# An antibody Fv against the molybdopterin synthase sulfur carrier subunit

The binder covers a surface made of strands, neighbouring helices and loops, and the C-terminal tail of the molybdopterin synthase sulfur carrier subunit from a Chloroflexota bacterium. All structures and changes in binding here are computed, not measured.

Target sequence: MSVSIYIPSPFRTITGSKDYISAVGNTVEDILDSIEEQYPGFSHLVFDEQHKLPGHINIYLNNQEIHEIEGLQTKVRSGDQLAIIPALAGGTM

Starting Fv: VH: EVKLQQSGAELARPGTSVKLSCKASGYTFTYDVNQWIKQRPGQGLEWIGAVDIRNGETRFSQKFKGKATLTADKSSSTAYMQLSSLSSEDSAVYFCARELFNLKGKKFELGYYWGQGTSVTVSA VL: DIVMTQSQKFMSTSIGDRVSITCKASQNIYFFLAWYQQKPGQSPKLLIYSASTRYTGVPDRFIGSESGTDFTLTISNMQSEDLADYFCQQYYSSPVAFGAGTKLELK

In silico complex, binder last:
């Protein structure tokens, strides 16, 4: 499955200044792993030391936050859009 | 443009409760979280906690568990904070700050706004 | 909990100077650091988020930088309207924490 991913400004040092990238995978987790393969160091920015999404990172699949679906195991389809949104509110909800 | 309107100043007696509000207007958003921050006169900023407007989920600084209760009304885009068992230590200005994300096609819009603050004065 | 330390409570400066305000985190917070400006009687305003990204409308003279757990807000050409309190804030993990603040004053 090929999806488009919005990369927020602070992450663009890792992604070569791109605000949108493409990655392939079957789940949100697969997509994030695919991004790490393309851009080494990416996972350090989006996962905590327990390899979970920290509370300051929200991921949206087609305008829906993934924890309202199946979290990292949420299935994706070709043409889907992911957005990685760091939030200043911080913390686990 | 988004506007935050906080409720008016409160004068309260020790041992009572007050309920503050923070209403946002002029928007619909896919992410909407309200934070509450305390500032005593001449002091720095203390984070109290946050409430997600969409689902009512909350987080608190340990210091404010049991002191503050955070709620939200999604239909009016309003966050509430109730302060209980008031003492002189609770006399402060209380700010709300609102973090908003919007998805418009392939564009993301970040908004971060502060309310004007609500003064709470606790005196015998 | 993560503690944010602003070691200087006050800093004296002059119009036109380059001023650097520092903030140290008690553990690694990566780039999840914000800077706020607050003038007397006003609400704080967001200046910098993600350690170095200027918020909308913030003048170019405000520069955020980081080295490990040390964070710096630099004002490259201090103006009279920049006299204020400055706070750092971590948002890497809950609870969110502010530094105690640094007040810029004229010499």
């Amino acid at each position: 499955m090929s999806v488009s991913i919005y990369i927020p400004s602070p992450f663009r040092t890792i992604t070569g200044s791109k605000d949108y990238i493409s990655a392939v995978g079957n789940t949100v987790e697969d997509i994030l792993d695919s991004i790490e393969e393309q851009y080494p160091g990416f996972s350090h920015l989006v996962f905590d030391e327990q390899h979970k999404l920290p509370g300051h990172i929200n991921i949206y699949l087609n305008n829906q936050e993934i924890h309202e679906i199946e979290g990292l195991q949420t299935k994706v389809r070709s043409g889907d859009q992911l957005a990685i949104i760091p939030a200043l509110a911080g913390g686990t909800m | 443009e988004v506007k935050l309107q906080q409720s008016g100043a409160e004068l309260a007696r020790p041992g009572t409760s007050v309920k503050l509000s923070c209403k946002a207007s002029g928007y619909t958003f896919t992410y909407d979280v309200n934070q509450w921050i305390k500032q005593r006169p001449g002091q720095g900023l203390e984070w109290i906690g946050a409430v997600d407007i969409r689902n009512g989920e909350t987080r608190f600084s340990q210091k404010f568990k049991g002191k503050a209760t955070l709620t939200a009304d999604k239909s009016s885009s309003t966050a509430y904070m109730q302060l209980s068992s008031l003492s002189s230590e609770d006399s402060a200005v209380y700010f709300c700050a609102r973090e908003l994300f919007n998805l418009k096609g392939k564009k993301f819009e970040l908004g971060y706004y502060w309310g004007q603050g609500t003064s709470v004065t606790v005196s015998a | 909990d993560i503690v944010m330390t602003q070691s200087q409570k006050f800093m004296s400066t002059s119009i036109g100077d380059r001023v650097s305000i520092t903030c140290k985190a008690s553990q690694n917070i990566y780039f999840f650091l914000a800077w706020y400006q607050q003038k007397p009687g006003q609400s704080p305003k967001l200046l910098i988020y993600s350690a170095s990204t200027r918020y909308t409308g913030v003048p170019d003279r405000f520069i955020g930088s980081e080295s490990g757990t040390d964070f710096t807000l630099t004002i490259s050409n201090m103006q009279s309207e920049d006299l204020a309190d400055y706070f750092c804030q971590q948002y890497y993990s809950s609870p969110v924490a502010f530094g105690a603040g640094t007040k810029l004053e004229l010499k």

Numbering runs sequentially along each chain, not by an antibody scheme. Binder residues are labelled heavy or light; all others are the target's. Each variant is made from, and compared with, the baseline, meaning the best design so far.

## The CDR loops and the target's strands

Predicted binding after heavy E57S and light F31Y is about the same. Neither the starting design nor this variant can be placed reliably on the target, so contacts explain nothing here. The start remains the baseline.

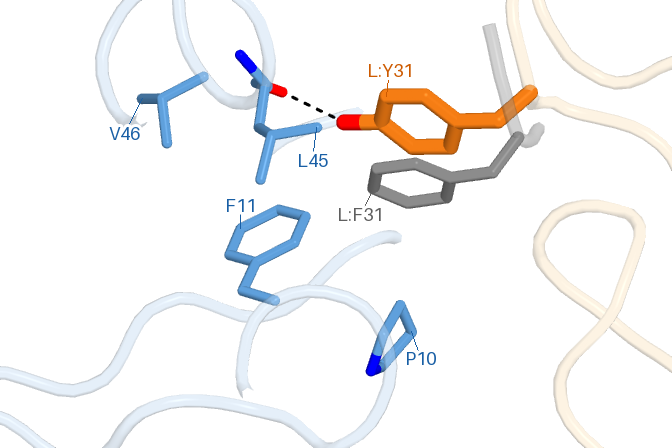
Light F31Y near target P10, F11, L45 and V46, with the old side chain gray, the new one orange and target residues blue. These views use one predicted model apiece and draw its polar contacts as dashes; some don't hold up in repeat predictions, and the text doesn't count them.

The heavy F101I and heavy K104P variant is a keeper, predicted to bind better. A defined pose appears, with heavy I101 against target I85 and heavy P104 against A83. Compact nonpolar side chains in CDR-H3 plausibly suit this hydrophobic strand, though neither replacement is tested alone.

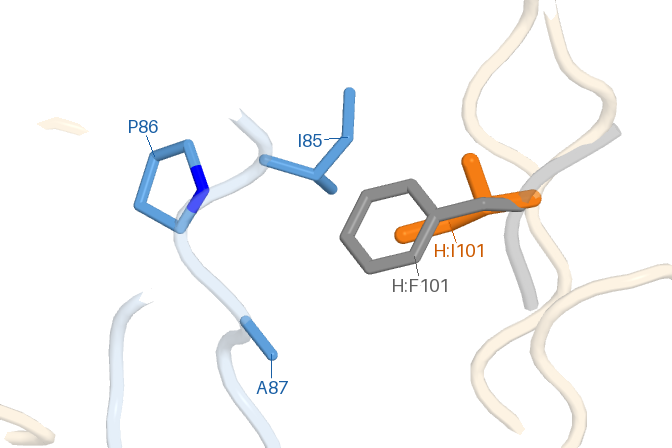
Heavy F101I beside target I85, P86 and A87.

Once heavy Y31F and light Y30R, F32L and V96A are made, the binder is expected to grip far more tightly than the baseline. The pose shifts. Heavy 31, which met only target A87, now also meets N58, A89 and G90. Light R30 adds a hydrogen bond to the H44 backbone, light L32 keeps H56 but leaves I57, and light A96 settles against T92. All four carry forward and share the credit.

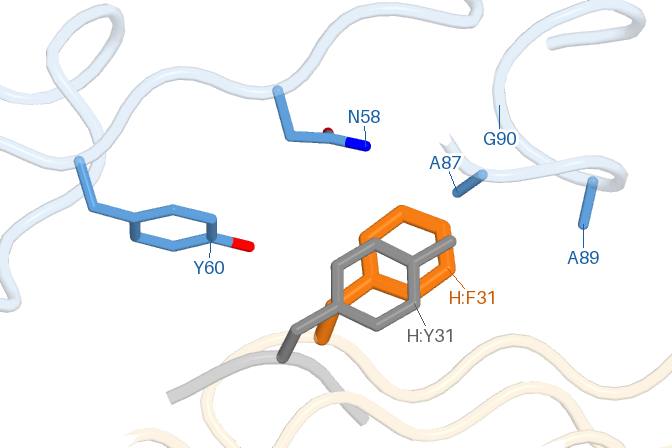
Heavy Y31F among target N58, Y60, A87, A89 and G90.

## The heavy chain, target E65 and the tail

Following heavy D52R and R59Y with light L32N and Y92H, modelled affinity decreases. Heavy R52 forms a salt bridge to target E65, but heavy R54 loses its own. Heavy Y59 stays against M93 without the arginine's backbone hydrogen bond. New hydrogen bonds, including light N32 to H56, apparently do not compensate.

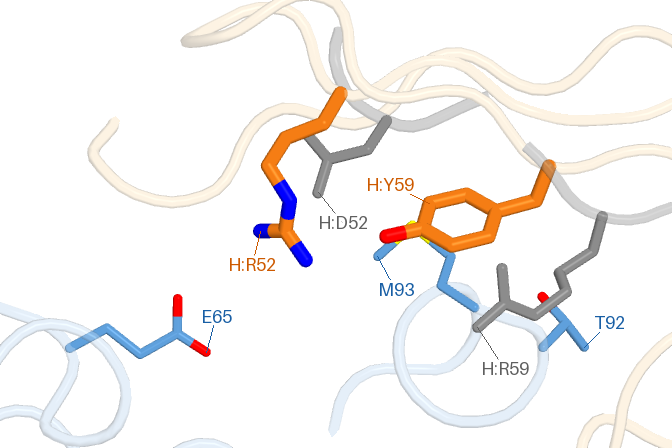
Heavy R59Y and D52R with target E65, T92 and M93.

The predicted affinity conferred by heavy V33L, R54D and T58A with light Y92D trails the baseline's by far, and no reliable pose remains. Heavy R54 had paired with target E65, which aspartate would likely repel. Leucine may also crowd the place heavy V33 held against A89 and M93.

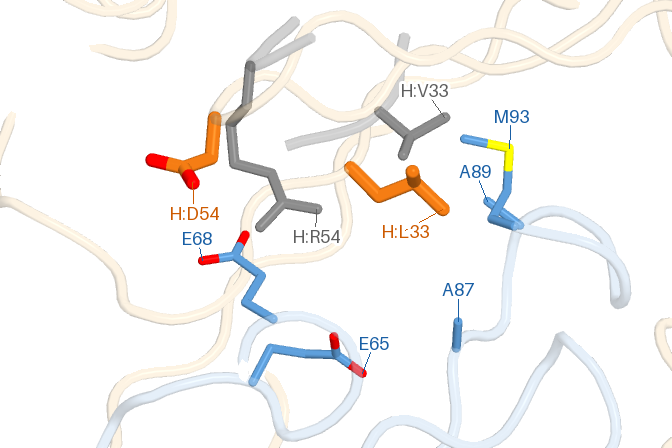
Heavy V33L and R54D with target E65, E68, A89 and M93.

The form with heavy F31S and R54K and light Y91Q and A96L is predicted to perform worse than the baseline. Serine gives up heavy F31's broad contact and only grazes target Y60, while lysine fails to keep the E65 bridge despite its charge. Light Q91 gains a hydrogen bond to the L88 backbone, but the pose shifts and contacts with I85, L45 and P10 are lost.

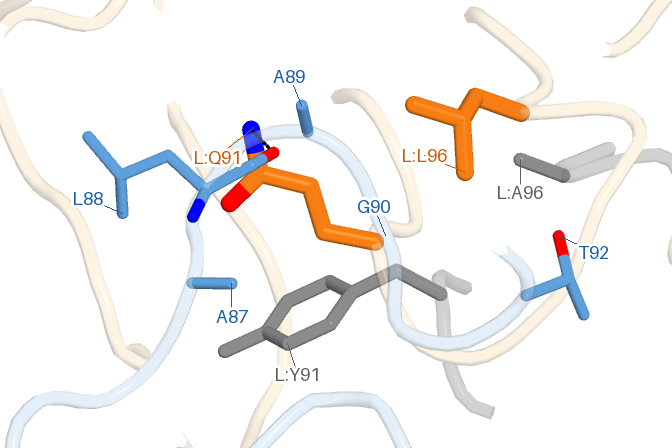
Light Y91Q and A96L beside target L88, A89 and T92.

Computed binding after heavy F31L, D52E, F108L and Y112D is far weaker, with no dependable pose. The variant removes aromatic rings that lay on the target: heavy F31 around A87, heavy F108 on Y6, A83 and I85, and heavy Y112 on L88. Losing that much nonpolar contact at once is a likely cause.

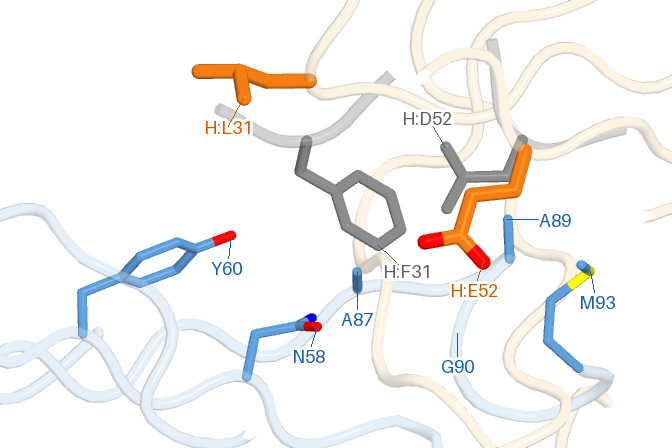
Heavy F31L and D52E, laid onto the baseline's pose, near target N58, A87 and M93.

## The light chain around target H56 and L88

The light F31Y variant is a keeper, predicted to bind far better. Phenylalanine touched only target L45. Tyrosine lies against F11, L45 and H56 and hydrogen-bonds to both H56 and the L45 backbone, so its hydroxyl seems to anchor the ring in a partly polar niche. The same replacement made no evident difference alongside heavy E57S, perhaps because that design had no settled pose to reinforce.

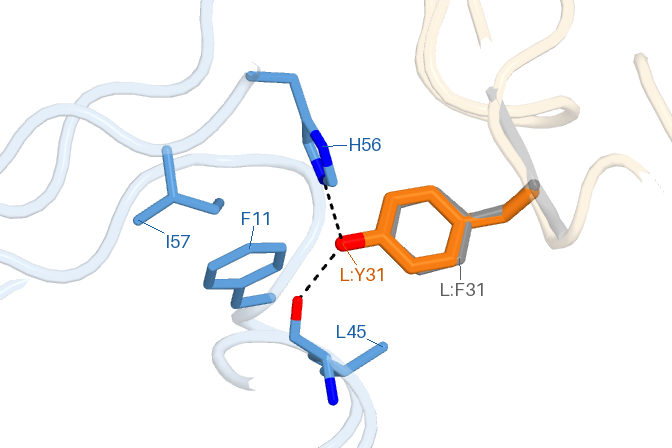
Light F31Y with target F11, L45, H56 and I57.

With heavy F31Y and light L32I, Y49R and Y91F, the binder is expected to grip far more loosely. Heavy Y31 keeps target A87 but loses A89 and G90, suggesting that a hydroxyl fits poorly here. Light R49 trades P10 for a hydrogen bond to the P86 backbone, and light Y31 no longer rests on H56. Wider tail contact from light F91 does not rescue the combination.

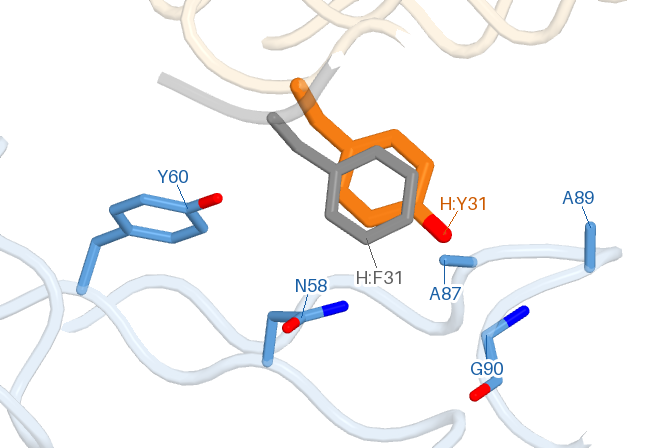
Heavy F31Y with target N58, Y60, A87, A89 and G90.

Predicted affinity following light Y92S is essentially maintained. Tyrosine only skims target G91, and serine skims G91 and T92, so this ring appears to contribute little. The baseline keeps light Y92.

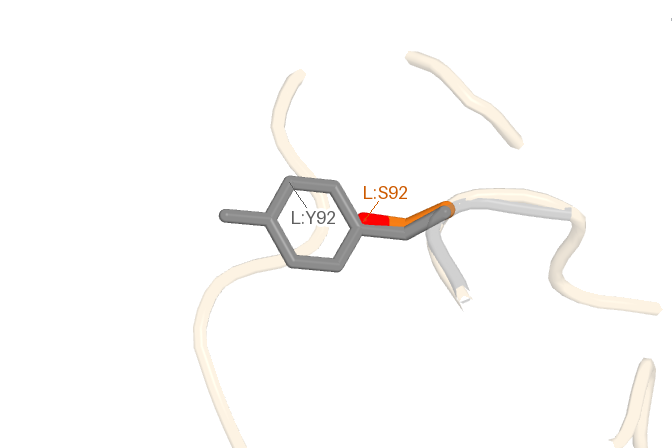
Light Y92S, with no target residue near enough to draw.

The computed affinity conferred by heavy Y112F and light Y31T falls far short of the baseline's. Heavy F112 still lies on target L88, whereas light T31 loses the whole network with F11, L45 and H56. That is the likelier cause: threonine has a hydroxyl, but probably lacks the reach to use it.

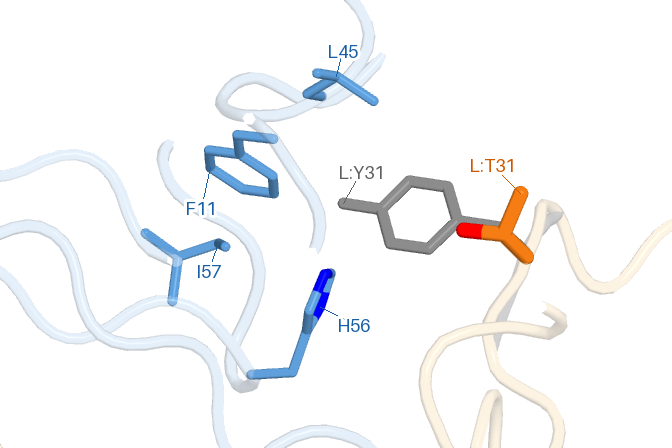
Light Y31T with target F11, L45, H56 and I57.

The light Y49Q form is predicted to perform worse than the baseline. This framework tyrosine spans target P10 and L88, and glutamine holds neither. Heavy I101 also loses Y60. As a lone replacement, it shows that a position outside the CDRs can matter, probably by giving both nonpolar residues a flat surface.

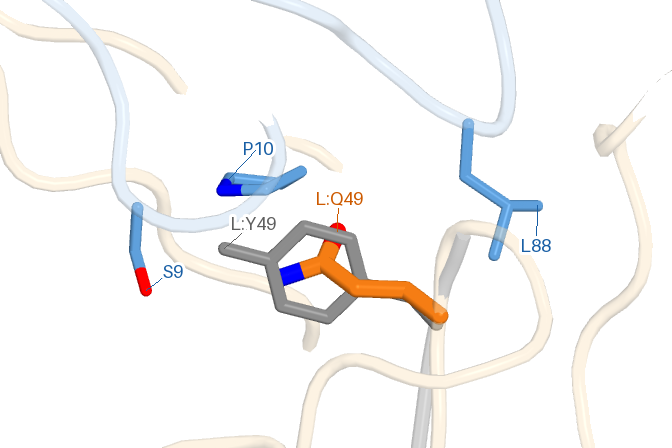
Light Y49Q near target S9, P10 and L88.

Modelled binding after heavy I101V and light R30M, Y31M and Y91A is far weaker. The methionines lose the hydrogen bonds to target H44, L45 and H56, although light M31 touches P10 and F11. Light A91 leaves L88 for A89, and the shorter heavy V101 hardly reaches I85. The pose shifts, and heavy F31 comes away from the tail.

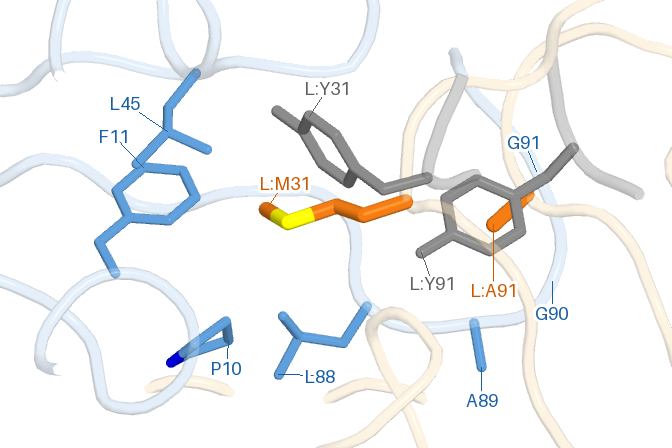
Light Y31M and Y91A with target P10, F11, L45, L88 and A89.

## CDR-H3, CDR-L3 and their surroundings

The heavy I53T, L110F, G111E and Y112L variant is a keeper, predicted to bind better. Heavy 110, which only brushed target P86, now rests on L88 as heavy 112 lets go of it. Heavy T53 and E111 make no lasting contact. The unchanged heavy E109 gains hydrogen bonds to Y6 and S9 and a salt bridge to R12, so part of the benefit may come from a rearranged loop.

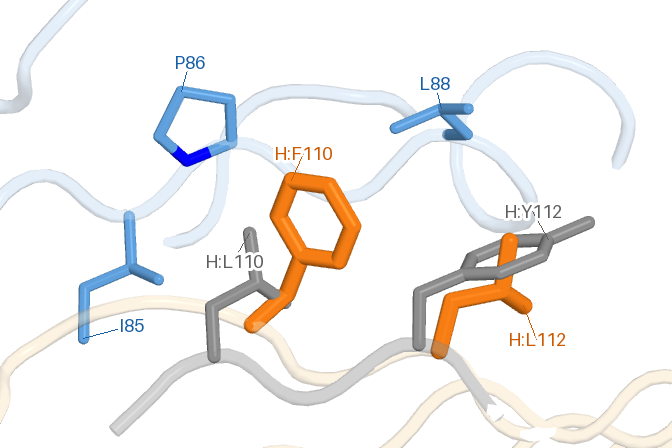
Heavy L110F and Y112L beside target I85, P86 and L88.

Once heavy F108E and E109H are made, the binder is expected to grip far more loosely. Heavy E108 abandons target Y6, A83 and I85, a largely nonpolar patch that presumably disfavors a charge. Heavy H109 touches I85 but gives up the polar links to Y6, S9 and R12.

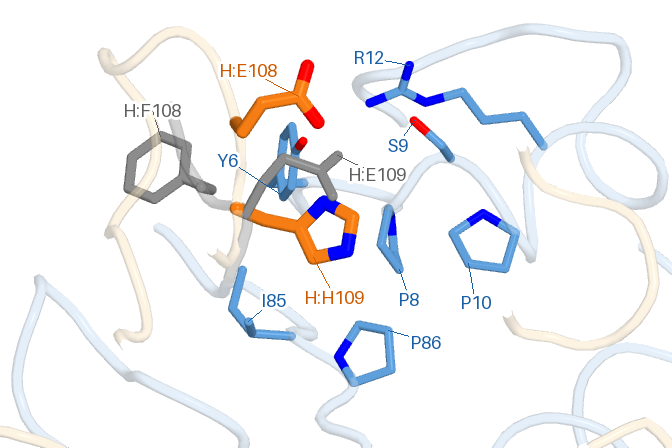
Heavy E109H and F108E with target Y6, S9, R12 and I85.

Following light Y91N and S93I, predicted affinity decreases. Light N91 still meets target L88, and light 93 stays peripheral. The visible losses lie elsewhere, as light Y49 leaves L88 and heavy I101 leaves Y60. The light Y91 ring may help position its neighbours.

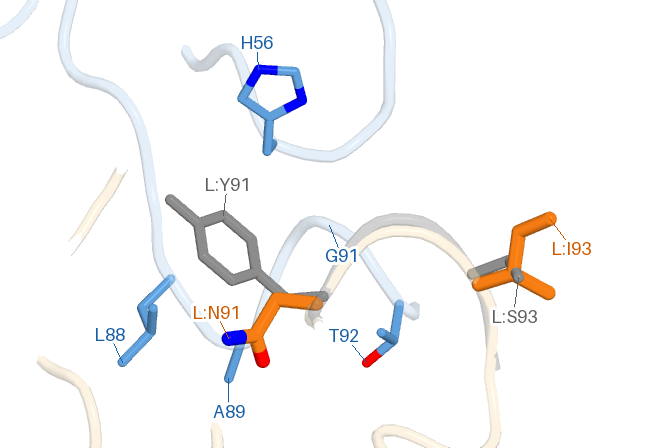
Light Y91N and S93I with target H56, L88, G91 and T92.

The modelled affinity conferred by heavy T58Y, L103F and P104G with light A96L trails the baseline's. Contacts at these positions change little and do not explain the result: heavy F103 still covers target Y60, N63 and I85, and light L96 still meets T92. Farther off, light R30 loses a hydrogen bond to the F47 backbone, and light Y31 stops resting on H56.

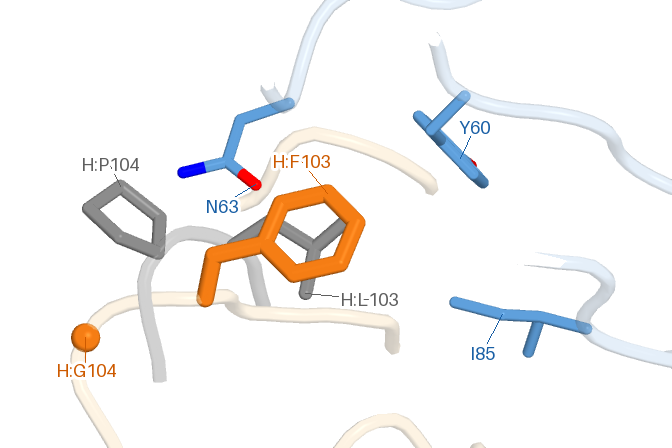
Heavy L103F and P104G near target Y60, N63 and I85.

The form with heavy R59G, L103M and F108D and light Y31R is predicted to perform far worse. Heavy D108 and light R31 both disengage, consistent with charges being poor substitutes for these rings. Heavy G59 also loses the hydrogen bond to the target's M93 backbone, and heavy M103 loses I85, so no single cause can be assigned.

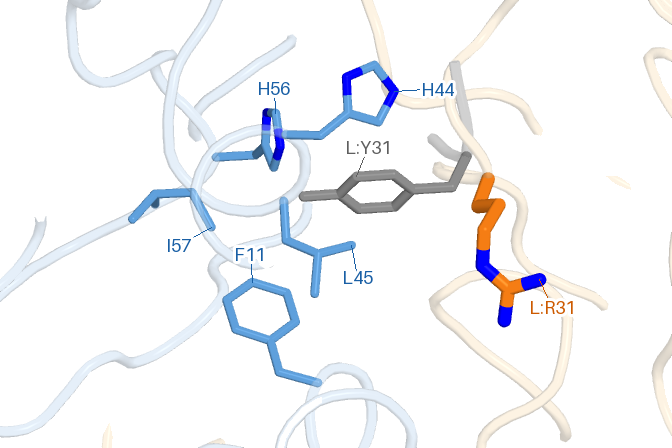
Light Y31R with target F11, H44, L45 and H56.

## The whole interface

The best design is the baseline formed by heavy I53T, L110F, G111E and Y112L. It also carries heavy Y31F, F101I and K104P and light Y30R, F31Y, F32L and V96A. Its interface is confidently modelled, and it is predicted to bind far better than the start.

Final Fv: VH: EVKLQQSGAELARPGTSVKLSCKASGYTFTFDVNQWIKQRPGQGLEWIGAVDTRNGETRFSQKFKGKATLTADKSSSTAYMQLSSLSSEDSAVYFCARELINLPGKKFEFELYWGQGTSVTVSA VL: DIVMTQSQKFMSTSIGDRVSITCKASQNIRYLLAWYQQKPGQSPKLLIYSASTRYTGVPDRFIGSESGTDFTLTISNMQSEDLADYFCQQYYSSPAAFGAGTKLELK

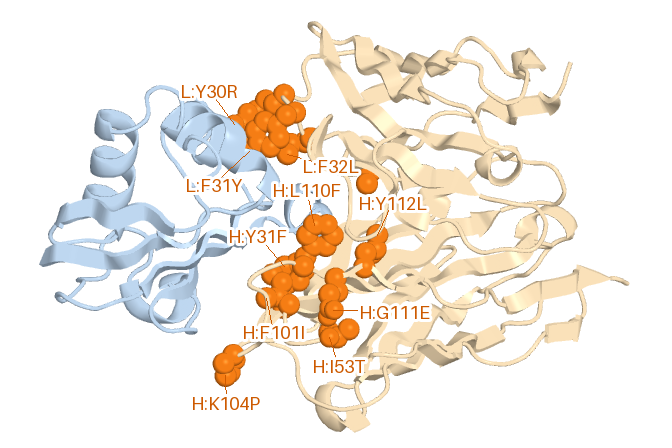
The final complex, with the target pale blue, the binder pale orange and side chains that differ from the start as orange spheres.

The predictions most clearly favor two tyrosines, each tested alone. Light Y31 combines ring contact with hydrogen bonds at target L45 and H56, and light Y49 spans P10 and L88.

The remaining evidence comes from grouped replacements. It favors nonpolar side chains over the target's strands, with heavy I101, L103 and F108 around I85, along with heavy F31 against A87 and G90 and the rings of heavy F110 and light Y91 on L88. Around these, it favors polar residues with specific partners: heavy R54 for E65, heavy E109 for R12, and heavy R59 and light R30 for the target backbone. Heavy E99 also bonds to the tail's backbone, but is never varied.

Predicted binding falls in variants that put a charge at heavy 108, replace the tyrosine at light 31, 49 or 91, or break the salt bridges, even when new contacts appear elsewhere. Light 92, at the edge, tolerates a small serine.